Engineer: The target is a 2Fe-2S ferredoxin-type domain-containing protein from Pseudobdellovibrionaceae: MVSSKRLQIKGFFSALEITAGDNLLDTLNANNVGIYQSCGANGSCTTCRVFILKGLENCSPRTEIEAERADERGFEDNERLACQTQVFGDIEIEIVNLEIE

The starting antibody Fv, numbered sequentially along each chain, is: VH: QVQLQQPGAELVKPGASVKLSCKASGYLSDYDYIHWVKQRPGRGLEWIGRIYVSSRLIKYNEKFKSKATLTVDKPSSTAYMQLSSLTSEDSAVYYCARERFGIGSSEYYWGQGTTLTVSS VL: QAVVTQESALTTSPGETVTLTCRSSTGALIKRYAVNWVQEKPDHLFTGLIGGTTYRIPGVPARFSGSLIGDKAALTITGAQTEDEAIYFCALDTPLRMVFGGGTKLTVL

Structure prediction before any mutation:
């Protein structure tokens, strides 16, 4: 049995589906969430920042590029770049930068 | 049992600043947000902003981003809103509300409000 | 910016079922984002009723329920009581901001 994982975003009514190993930014984009990504998802900027409210243990470790940005900017432990994060279980997030309708 | 304590009234002069407090009767957790809301007769409720207790991430209503500053002191379980350059338009009742966010289970607990009067 | 609209006033009687509605200027926002309901009683007494569109907050009487009906959020009071006479606000909760409706004054006669 293939089970989907749940991605809950603060302010959204329903959780989104995510498959274990999926990239968080790609999932948000596929669902038209409107998260900012000024650097084209390569980790060189911090516009795709999210806070993992629950389920941080279900996220991939920071990549080396992300860890550099985190050190430079003083990220909290649960502050991640969505473009550098794979998700392997249920998570709840808050998005720092986005446009809404 | 969740309670938020706010002073009942504040009287201040135009041009001054004031720092309104909102003390939680429990422990503010890393899952909590504190919202601030303005109420004037005939103007309904205006959301000012919220602060995420864990990271201090703040979201402001654009109308208030140059007027209000939100902070949290986690050891004392107290949230604050500072209002600057006060005018008569700032006279209102100001509420704080504690939100505990969760999947399908967001909870909101309101303070009693502080009546702010800006008068010369 | 989104505008959230509620009935300005509704009248009901004790024991009746009444439904208050909450809609955004773009109906998709109500389906996509969460809606909260709060009750205001005299002397600025605010009580949260519903979070996340459907979740009844602990301690809220079971006669209150939240739902999504088409492109509107709804607060239903099943078997209204005289103490339910109050102003009811909905709030559209989005990742960036919260937007309150104008409030519905419920009269229970």
């Amino acid at each position: 049995m293939v089970s989907s994982k749940r991605l809950q975003i603060k302010g959204f009514f329903s959780a989104l589906e995510i498959t274990a190993g999926d990239n968080l930014l790609d999932t948000l984009n596929a669902n038209n969430v409107g998260i900012y990504q000024s650097c084209g998802a390569n980790g060189s900027c911090t516009t795709c920042r999210v806070f993992i409210l629950k389920g941080l243990e279900n996220c991939s470790p920071r990549t080396e590029i992300e860890a550099e940005r985190a050190d430079e900017r003083g990220f909290e432990d649960n502050e991640r770049l969505a473009c550098q994060t794979q998700v392997f279980g249920d998570i709840e997030i808050e998005i720092v930068n986005l446009e809404i309708e | 049992q969740v309670q938020l304590q706010q002073p009942g009234a504040e009287l201040v002069k135009p041009g001054a600043s004031v720092k309104l407090s909102c003390k939680a009767s429990g422990y503010l957790s890393d899952y909590d947000y504190i919202h601030w809301v303005k109420q004037r007769p005939g103007r309904g409720l205006e959301w000012i902003g919220r602060i995420y207790v864990s990271s201090r991430l703040i979201k402001y209503n654009e109308k208030f981003k140059s007027k209000a500053t939100l902070t949290v002191d986690k050891p004392s379980s107290t949230a604050y809103m500072q209002l600057s350059s006060l005018t008569s338009e700032d006279s209102a009742v100001y509420y704080c509300a504690r939100e505990r966010f969760g999947i399908g289970s967001s909870e909101y607990y309101w303070g009693q409000g502080t009546t702010l009067t800006v008068s010369s | 910016q989104a505008v959230v609209t509620q009935e300005s006033a509704l009248t009901t009687s004790p024991g009746e079922t009444v439904t208050l509605t909450c809609r955004s200027s773009t109906g998709a926002l109500i389906k996509r984002y969460a809606v909260n309901w709060v009750q205001e009683k005299p002397d600025h007494l605010f009580t949260g009723l519903i979070g996340g569109t459907t979740y009844r907050i602990p301690g809220v009487p079971a006669r209150f329920s939240g739902s999504l009906i088409g492109d509107k959020a709804a607060l239903t009071i099943t078997g209204a009581q005289t103490e339910d006479e109050a102003i009811y606000f909905c709030a559209l909760d989005t990742p960036l901001r919260m937007v309150f409706g104008g409030g519905t004054k419920l009269t229970v006669l």

Analyst: Every structure and effect here comes from computer prediction, not measurement.

Engineer: The first mutant combines heavy Ser55 to Gly with light Pro95 to Trp. Ser55 rests against target Phe51, and Pro95 against Gly11, Phe12 and Leu98. What happens?

Analyst: Predicted binding is weaker, with no reliable placement of the antibody. Glycine removes a side chain, while tryptophan may crowd the target loops. The starting sequence remains the working design.

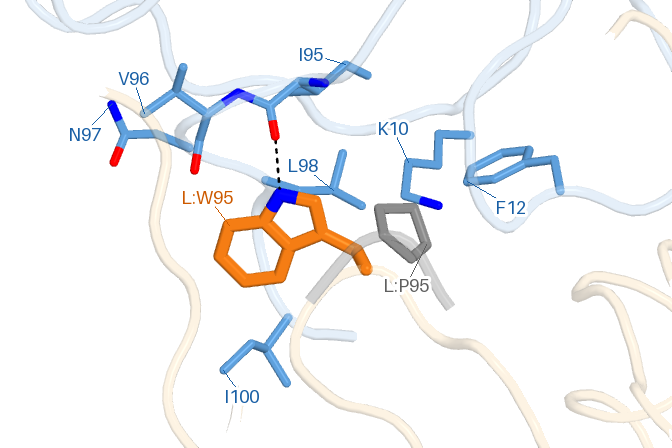
Light Pro95 to Trp near target Phe12 and Leu98, with the old side chain gray, the new one orange and target residues blue. These views use one predicted model apiece and draw its polar contacts as dashes; a bond that most other predictions lack is treated as absent in the text.

Engineer: What about heavy Leu57 to Met and heavy Lys59 to Met? Leu57 touches target Phe51, Glu94 and Val96; Lys59 hydrogen-bonds to the backbone of Ile95 and Val96.

Analyst: That mutant ranks lower, and its position is uncertain. Methionine's side chain cannot donate lysine's hydrogen bonds, which may contribute.

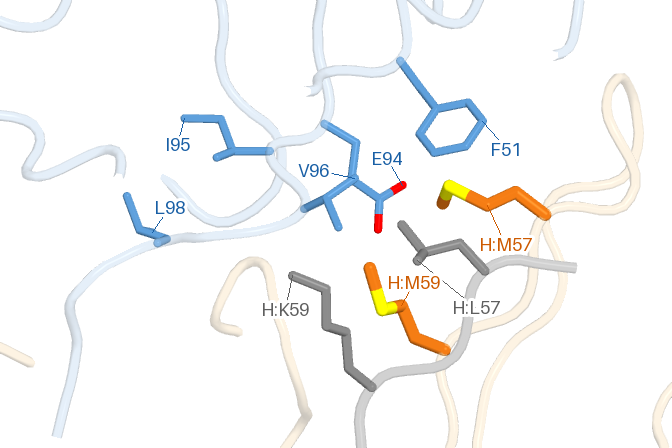
Heavy Leu57 to Met and Lys59 to Met near target Phe51, Glu94, Ile95 and Val96.

Engineer: And heavy Tyr52 to Lys with light Thr53 to Ile? The tyrosine lies against target Phe51 and Leu53, the threonine against Phe13.

Analyst: The predicted effect is negative, again without a dependable arrangement. A charge may suit that hydrophobic patch poorly, though either substitution could be responsible.

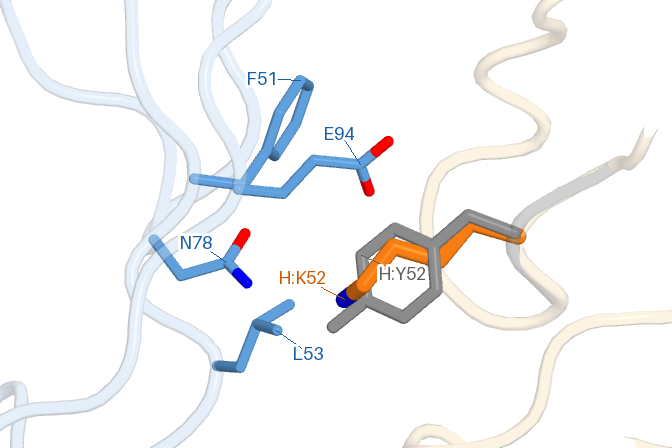
Heavy Tyr52 to Lys, laid onto the earlier design's pose, near target Phe51 and Leu53.

Engineer: Suppose we take heavy Ser55 to Val, beside target Phe51, and heavy Gly104 to Asp, which starts with no consistent contact.

Analyst: Predicted binding is much stronger, and both enter the working design. Val55 touches target Phe51 and Glu76. Asp104 forms a salt bridge with Arg6, a hydrogen bond from its backbone to Gln8, and another to the Ala15 backbone. Some neighboring packing shifts too. A new polar anchor and a more hydrophobic partner for Phe51 could both help.

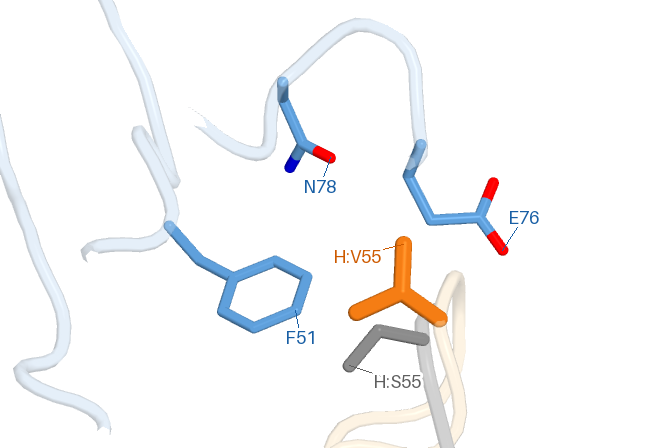
Heavy Ser55 to Val near target Phe51, Glu76 and Asn78.

Engineer: From there, how do heavy Val55 to Thr and light Ala34 to Pro fare? Val55 has those two contacts, and Ala34 bonds backbone to backbone with target Gly11.

Analyst: They rank far lower, with no trustworthy complex. Proline lacks an amide hydrogen and restricts the backbone, so it may disrupt the Gly11 pairing.

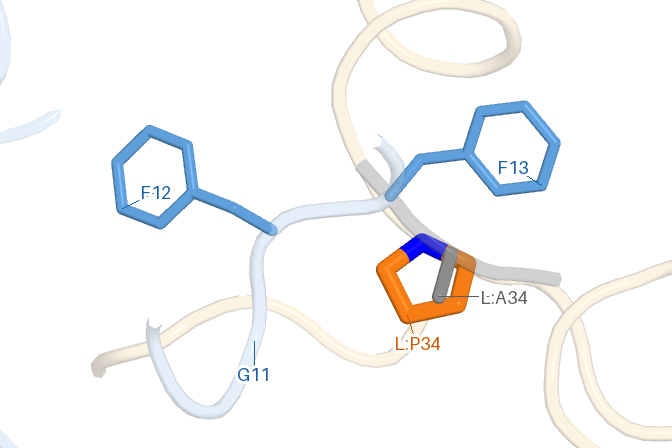
Light Ala34 to Pro near target Gly11, Phe12 and Phe13.

Engineer: What if heavy Val55 to Thr comes instead with heavy Tyr31 to Asp? Tyr31 leans on target Leu53 and Lys54.

Analyst: This mutant is predicted to bind more weakly. Asp31 gains a salt bridge with target Lys54, but Thr55 keeps only Phe51, and heavy Tyr33 and Ile103 lose some packing. The new charge pair apparently does not repay those losses. Threonine permits a defined complex here, which points toward proline in the previous mutant.

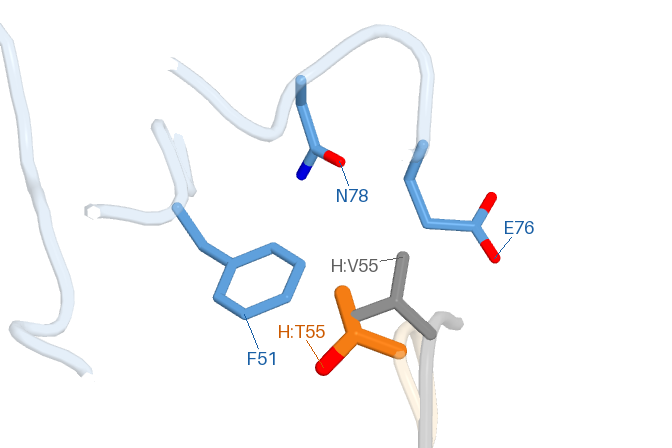
Heavy Val55 to Thr near target Phe51 and Glu76.

Engineer: How about heavy Leu57 to Ile and light Ala34 to Ser? Leu57 now touches target Phe51 and Glu94, and Ala34 has its Gly11 backbone bond.

Analyst: The predicted effect is positive, so the working design takes both. The contacts are unchanged and don't explain the gain.

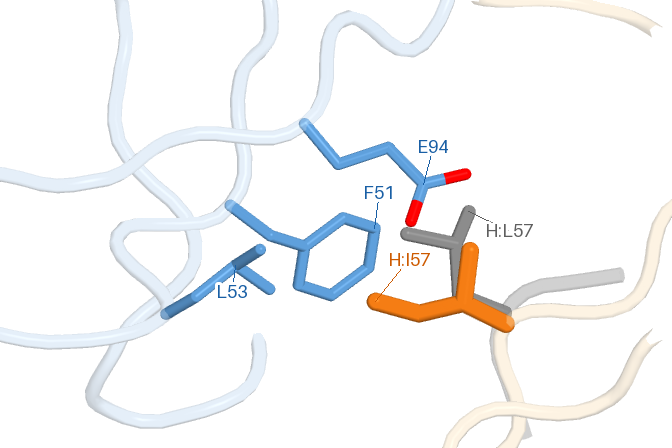
Heavy Leu57 to Ile near target Phe51, Leu53 and Glu94.

Engineer: Take heavy Arg50 to Asn with light Thr54 to Leu. Arg50 forms a salt bridge with target Glu94 but presses against the like-charged Lys10. Thr54 touches Phe13.

Analyst: Predicted binding is much weaker. Leu54 still meets target Phe13, whereas Asn50 makes no lasting contact. Heavy Lys59 picks up Glu94, but heavy Phe101 and Asp104 lose contacts with Gln8. Arginine's reach to Glu94 probably outweighs any repulsion from Lys10.

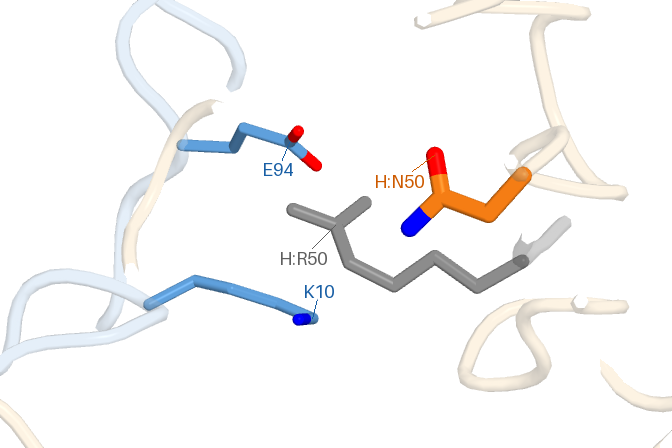
Heavy Arg50 to Asn near target Lys10 and Glu94.

Engineer: What follows from heavy Tyr33 to Val and light Arg32 to Met? Tyr33 touches target Lys10 and hydrogen-bonds to Glu94. Arg32 lies on Phe12 and bonds to the backbone of Phe13, Asn32 and Val33.

Analyst: The mutant ranks far lower and has no convincing placement. Both substitutions remove side-chain hydrogen-bond donors, so either could matter.

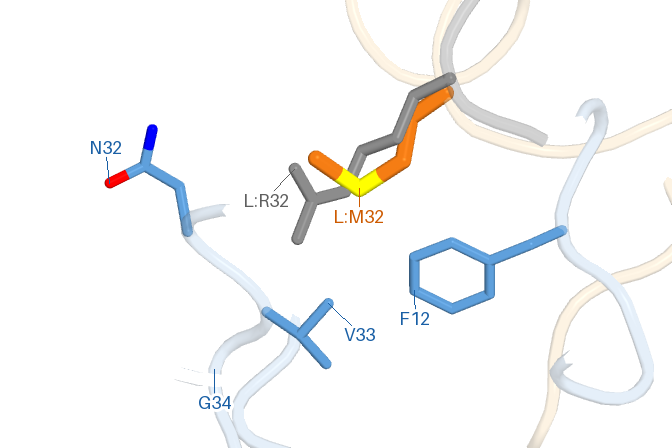
Light Arg32 to Met near target Phe12, Asn32 and Val33.

Engineer: And heavy Tyr52 to Val with heavy Asp104 to Gly? Tyr52 now rests on target Leu53, while Asp104 engages Arg6, Gln8 and Ala15.

Analyst: The predicted effect is strongly negative. Val52 still reaches target Leu53, but Gly104 only grazes Gln8. Losing the aspartate's anchor is the likelier cause, although the smaller residue at heavy 52 may add to it.

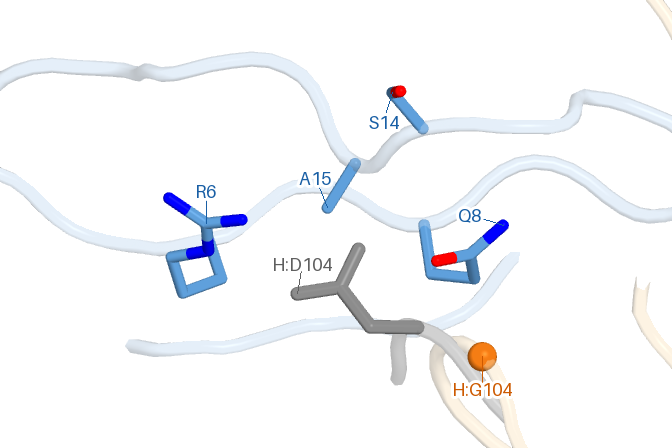
Heavy Asp104 to Gly near target Arg6, Gln8 and Ala15.

Engineer: Consider light Leu29 to Arg and light Asp93 to Glu. Leu29 just brushes target Glu101, and Asp93 forms a salt bridge with Lys10.

Analyst: This mutant is predicted to bind more tightly and becomes the working design. Arg29 lies against target Glu101, Glu93 keeps the Lys10 bridge, and heavy Lys59 gains one with Glu94. The longer acid may meet Lys10 more comfortably, and arginine complements Glu101's charge, but their shares are unclear.

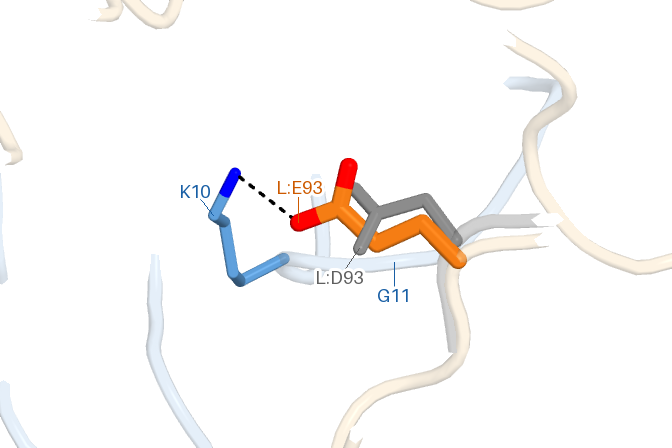
Light Asp93 to Glu near target Lys10 and Gly11.

Engineer: What about light Arg29 to Ser with light Pro95 to Asn? Arg29 has that Glu101 contact, and Pro95 sits against target Phe12 and Leu98.

Analyst: It ranks lower. Ser29 scarcely reaches target Glu101. Asn95 keeps Leu98 but loses Phe12, and it bonds to the target's Ile95 backbone while heavy Lys59 loses its bond there. That looks like an exchange of hydrogen bonds at the cost of hydrophobic packing.

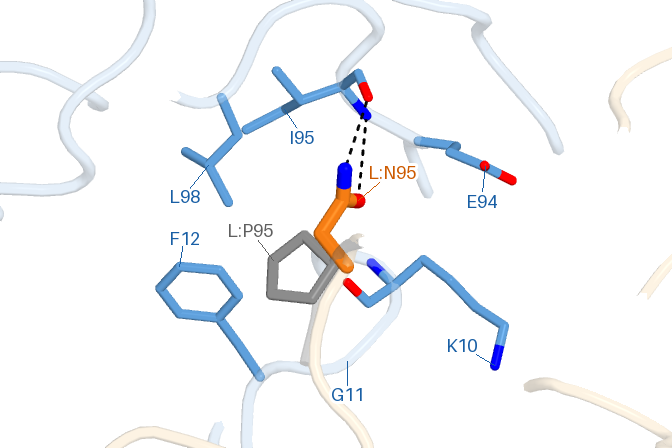
Light Pro95 to Asn near target Phe12, Ile95 and Leu98.

Engineer: And light Pro95 to Ala, from that same spot, with light Tyr33 to Trp? Tyr33 covers target Gly11 and Phe12.

Analyst: Predicted binding is far weaker. Trp33 keeps both contacts, but Ala95 loses target Phe12, and heavy Lys59 loses its bonds to Glu94 and Ile95. Proline may shape the loop to fit, though tryptophan's bulk could also shift the interface.

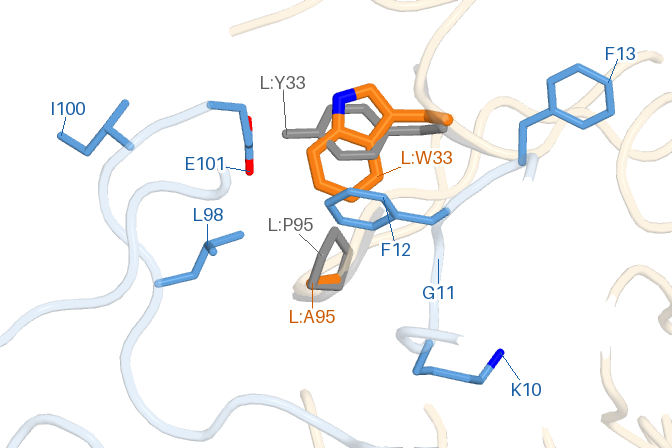
Light Tyr33 to Trp and Pro95 to Ala near target Gly11, Phe12 and Leu98.

Engineer: Suppose we pair light Arg29 to Leu, at target Glu101, with light Lys31 to Thr, which only skims Phe13.

Analyst: The ranking is essentially unchanged, and the working design stays. Both new residues make only marginal contact. Arg29 seems dispensable, hinting that light Glu93 mattered more in the earlier gain.

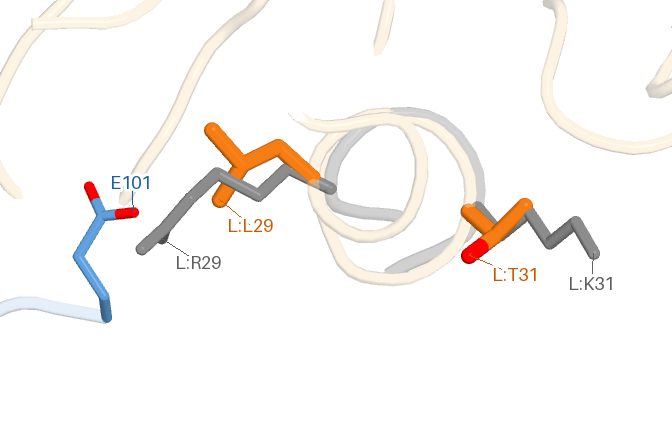
Light Arg29 to Leu and Lys31 to Thr, with target Glu101.

Engineer: How do heavy Phe101 to Pro and light Glu93 to Leu do? Phe101 touches target Gln8, Lys10 and Leu53; Glu93 pairs with Lys10.

Analyst: They rank much lower, leaving the antibody's position unresolved. Target Lys10 is probably deprived twice, of an aromatic ring along its chain and an acid at its tip.

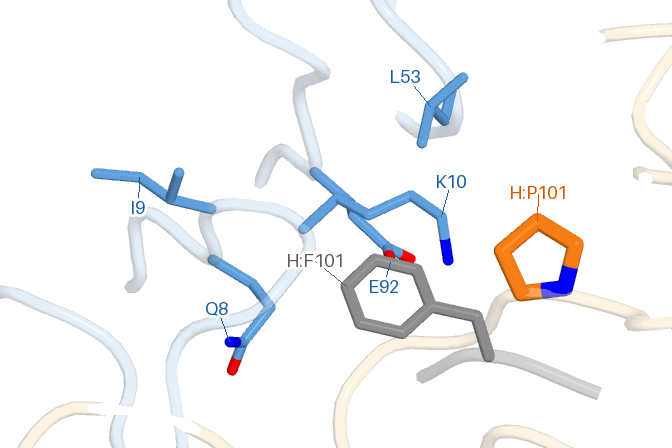
Heavy Phe101 to Pro near target Gln8, Lys10 and Leu53.

Engineer: What of heavy Tyr31 to Thr with light Lys31 to Thr? The tyrosine touches target Lys54, and the lysine skims Phe13.

Analyst: The predicted effect is neutral, so neither is kept. The heavy threonine just brushes target Leu53, and the light one Phe13. The ring's contact with Lys54 appears to add little.

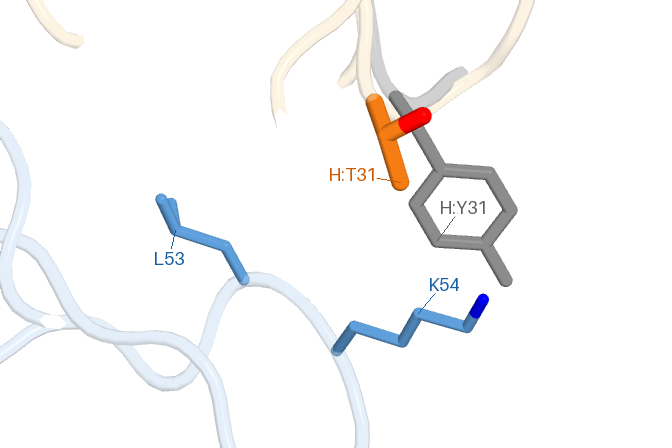
Heavy Tyr31 to Thr near target Leu53 and Lys54.

Engineer: And light Lys31 to Thr, again by target Phe13, with heavy Ser29 to Asp, where serine has no regular contact?

Analyst: Predicted binding is about the same, and neither is carried forward. Asp29 finds no partner and Thr31 stays marginal, as expected of peripheral positions.

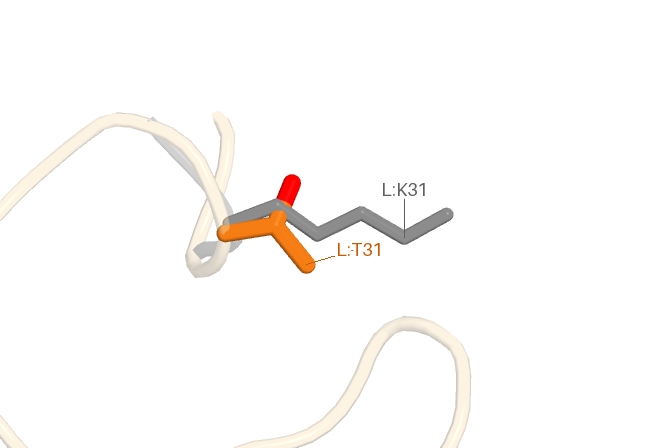
Light Lys31 to Thr, with no target residue close enough to be drawn.

Engineer: Which design is best overall?

Analyst: The one with heavy Ser55 to Val, Leu57 to Ile and Gly104 to Asp, plus light Leu29 to Arg, Ala34 to Ser and Asp93 to Glu. It ranks far above the start, with moderate confidence in its predicted interface: VH: QVQLQQPGAELVKPGASVKLSCKASGYLSDYDYIHWVKQRPGRGLEWIGRIYVSVRIIKYNEKFKSKATLTVDKPSSTAYMQLSSLTSEDSAVYYCARERFGIDSSEYYWGQGTTLTVSS VL: QAVVTQESALTTSPGETVTLTCRSSTGARIKRYSVNWVQEKPDHLFTGLIGGTTYRIPGVPARFSGSLIGDKAALTITGAQTEDEAIYFCALETPLRMVFGGGTKLTVL

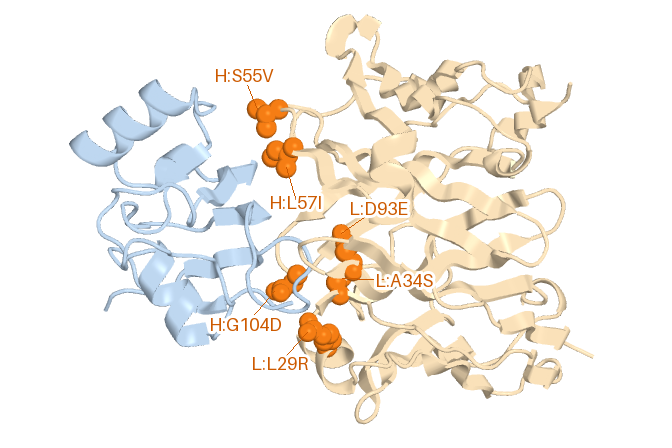
The whole final complex, with the target pale blue, the binder pale orange and side chains that differ from the start as orange spheres.

Engineer: So what does this target want from a binder?

Analyst: Paired substitutions leave individual credit uncertain, but the predictions favor matching its strand charges. That means heavy Asp104 for target Arg6, heavy Glu99 and light Glu93 for Lys10, and heavy Arg50, Lys59 and Tyr33 for Glu94. They favor hydrophobic or aromatic side chains at heavy 52, 55, 57 and 101, across target Phe51, Leu53 and the Lys10 chain. For the target's Gly11 to Phe13 loop, they favor light Arg32, Tyr33 and Pro95, with a small residue at light 34 that preserves the backbone bond.

They disfavor proline at light 34 or heavy 101, replacing light Pro95, and stripping away the charged or hydrogen-bonding anchors. Heavy 29 and light 29 and 31 appear to matter little.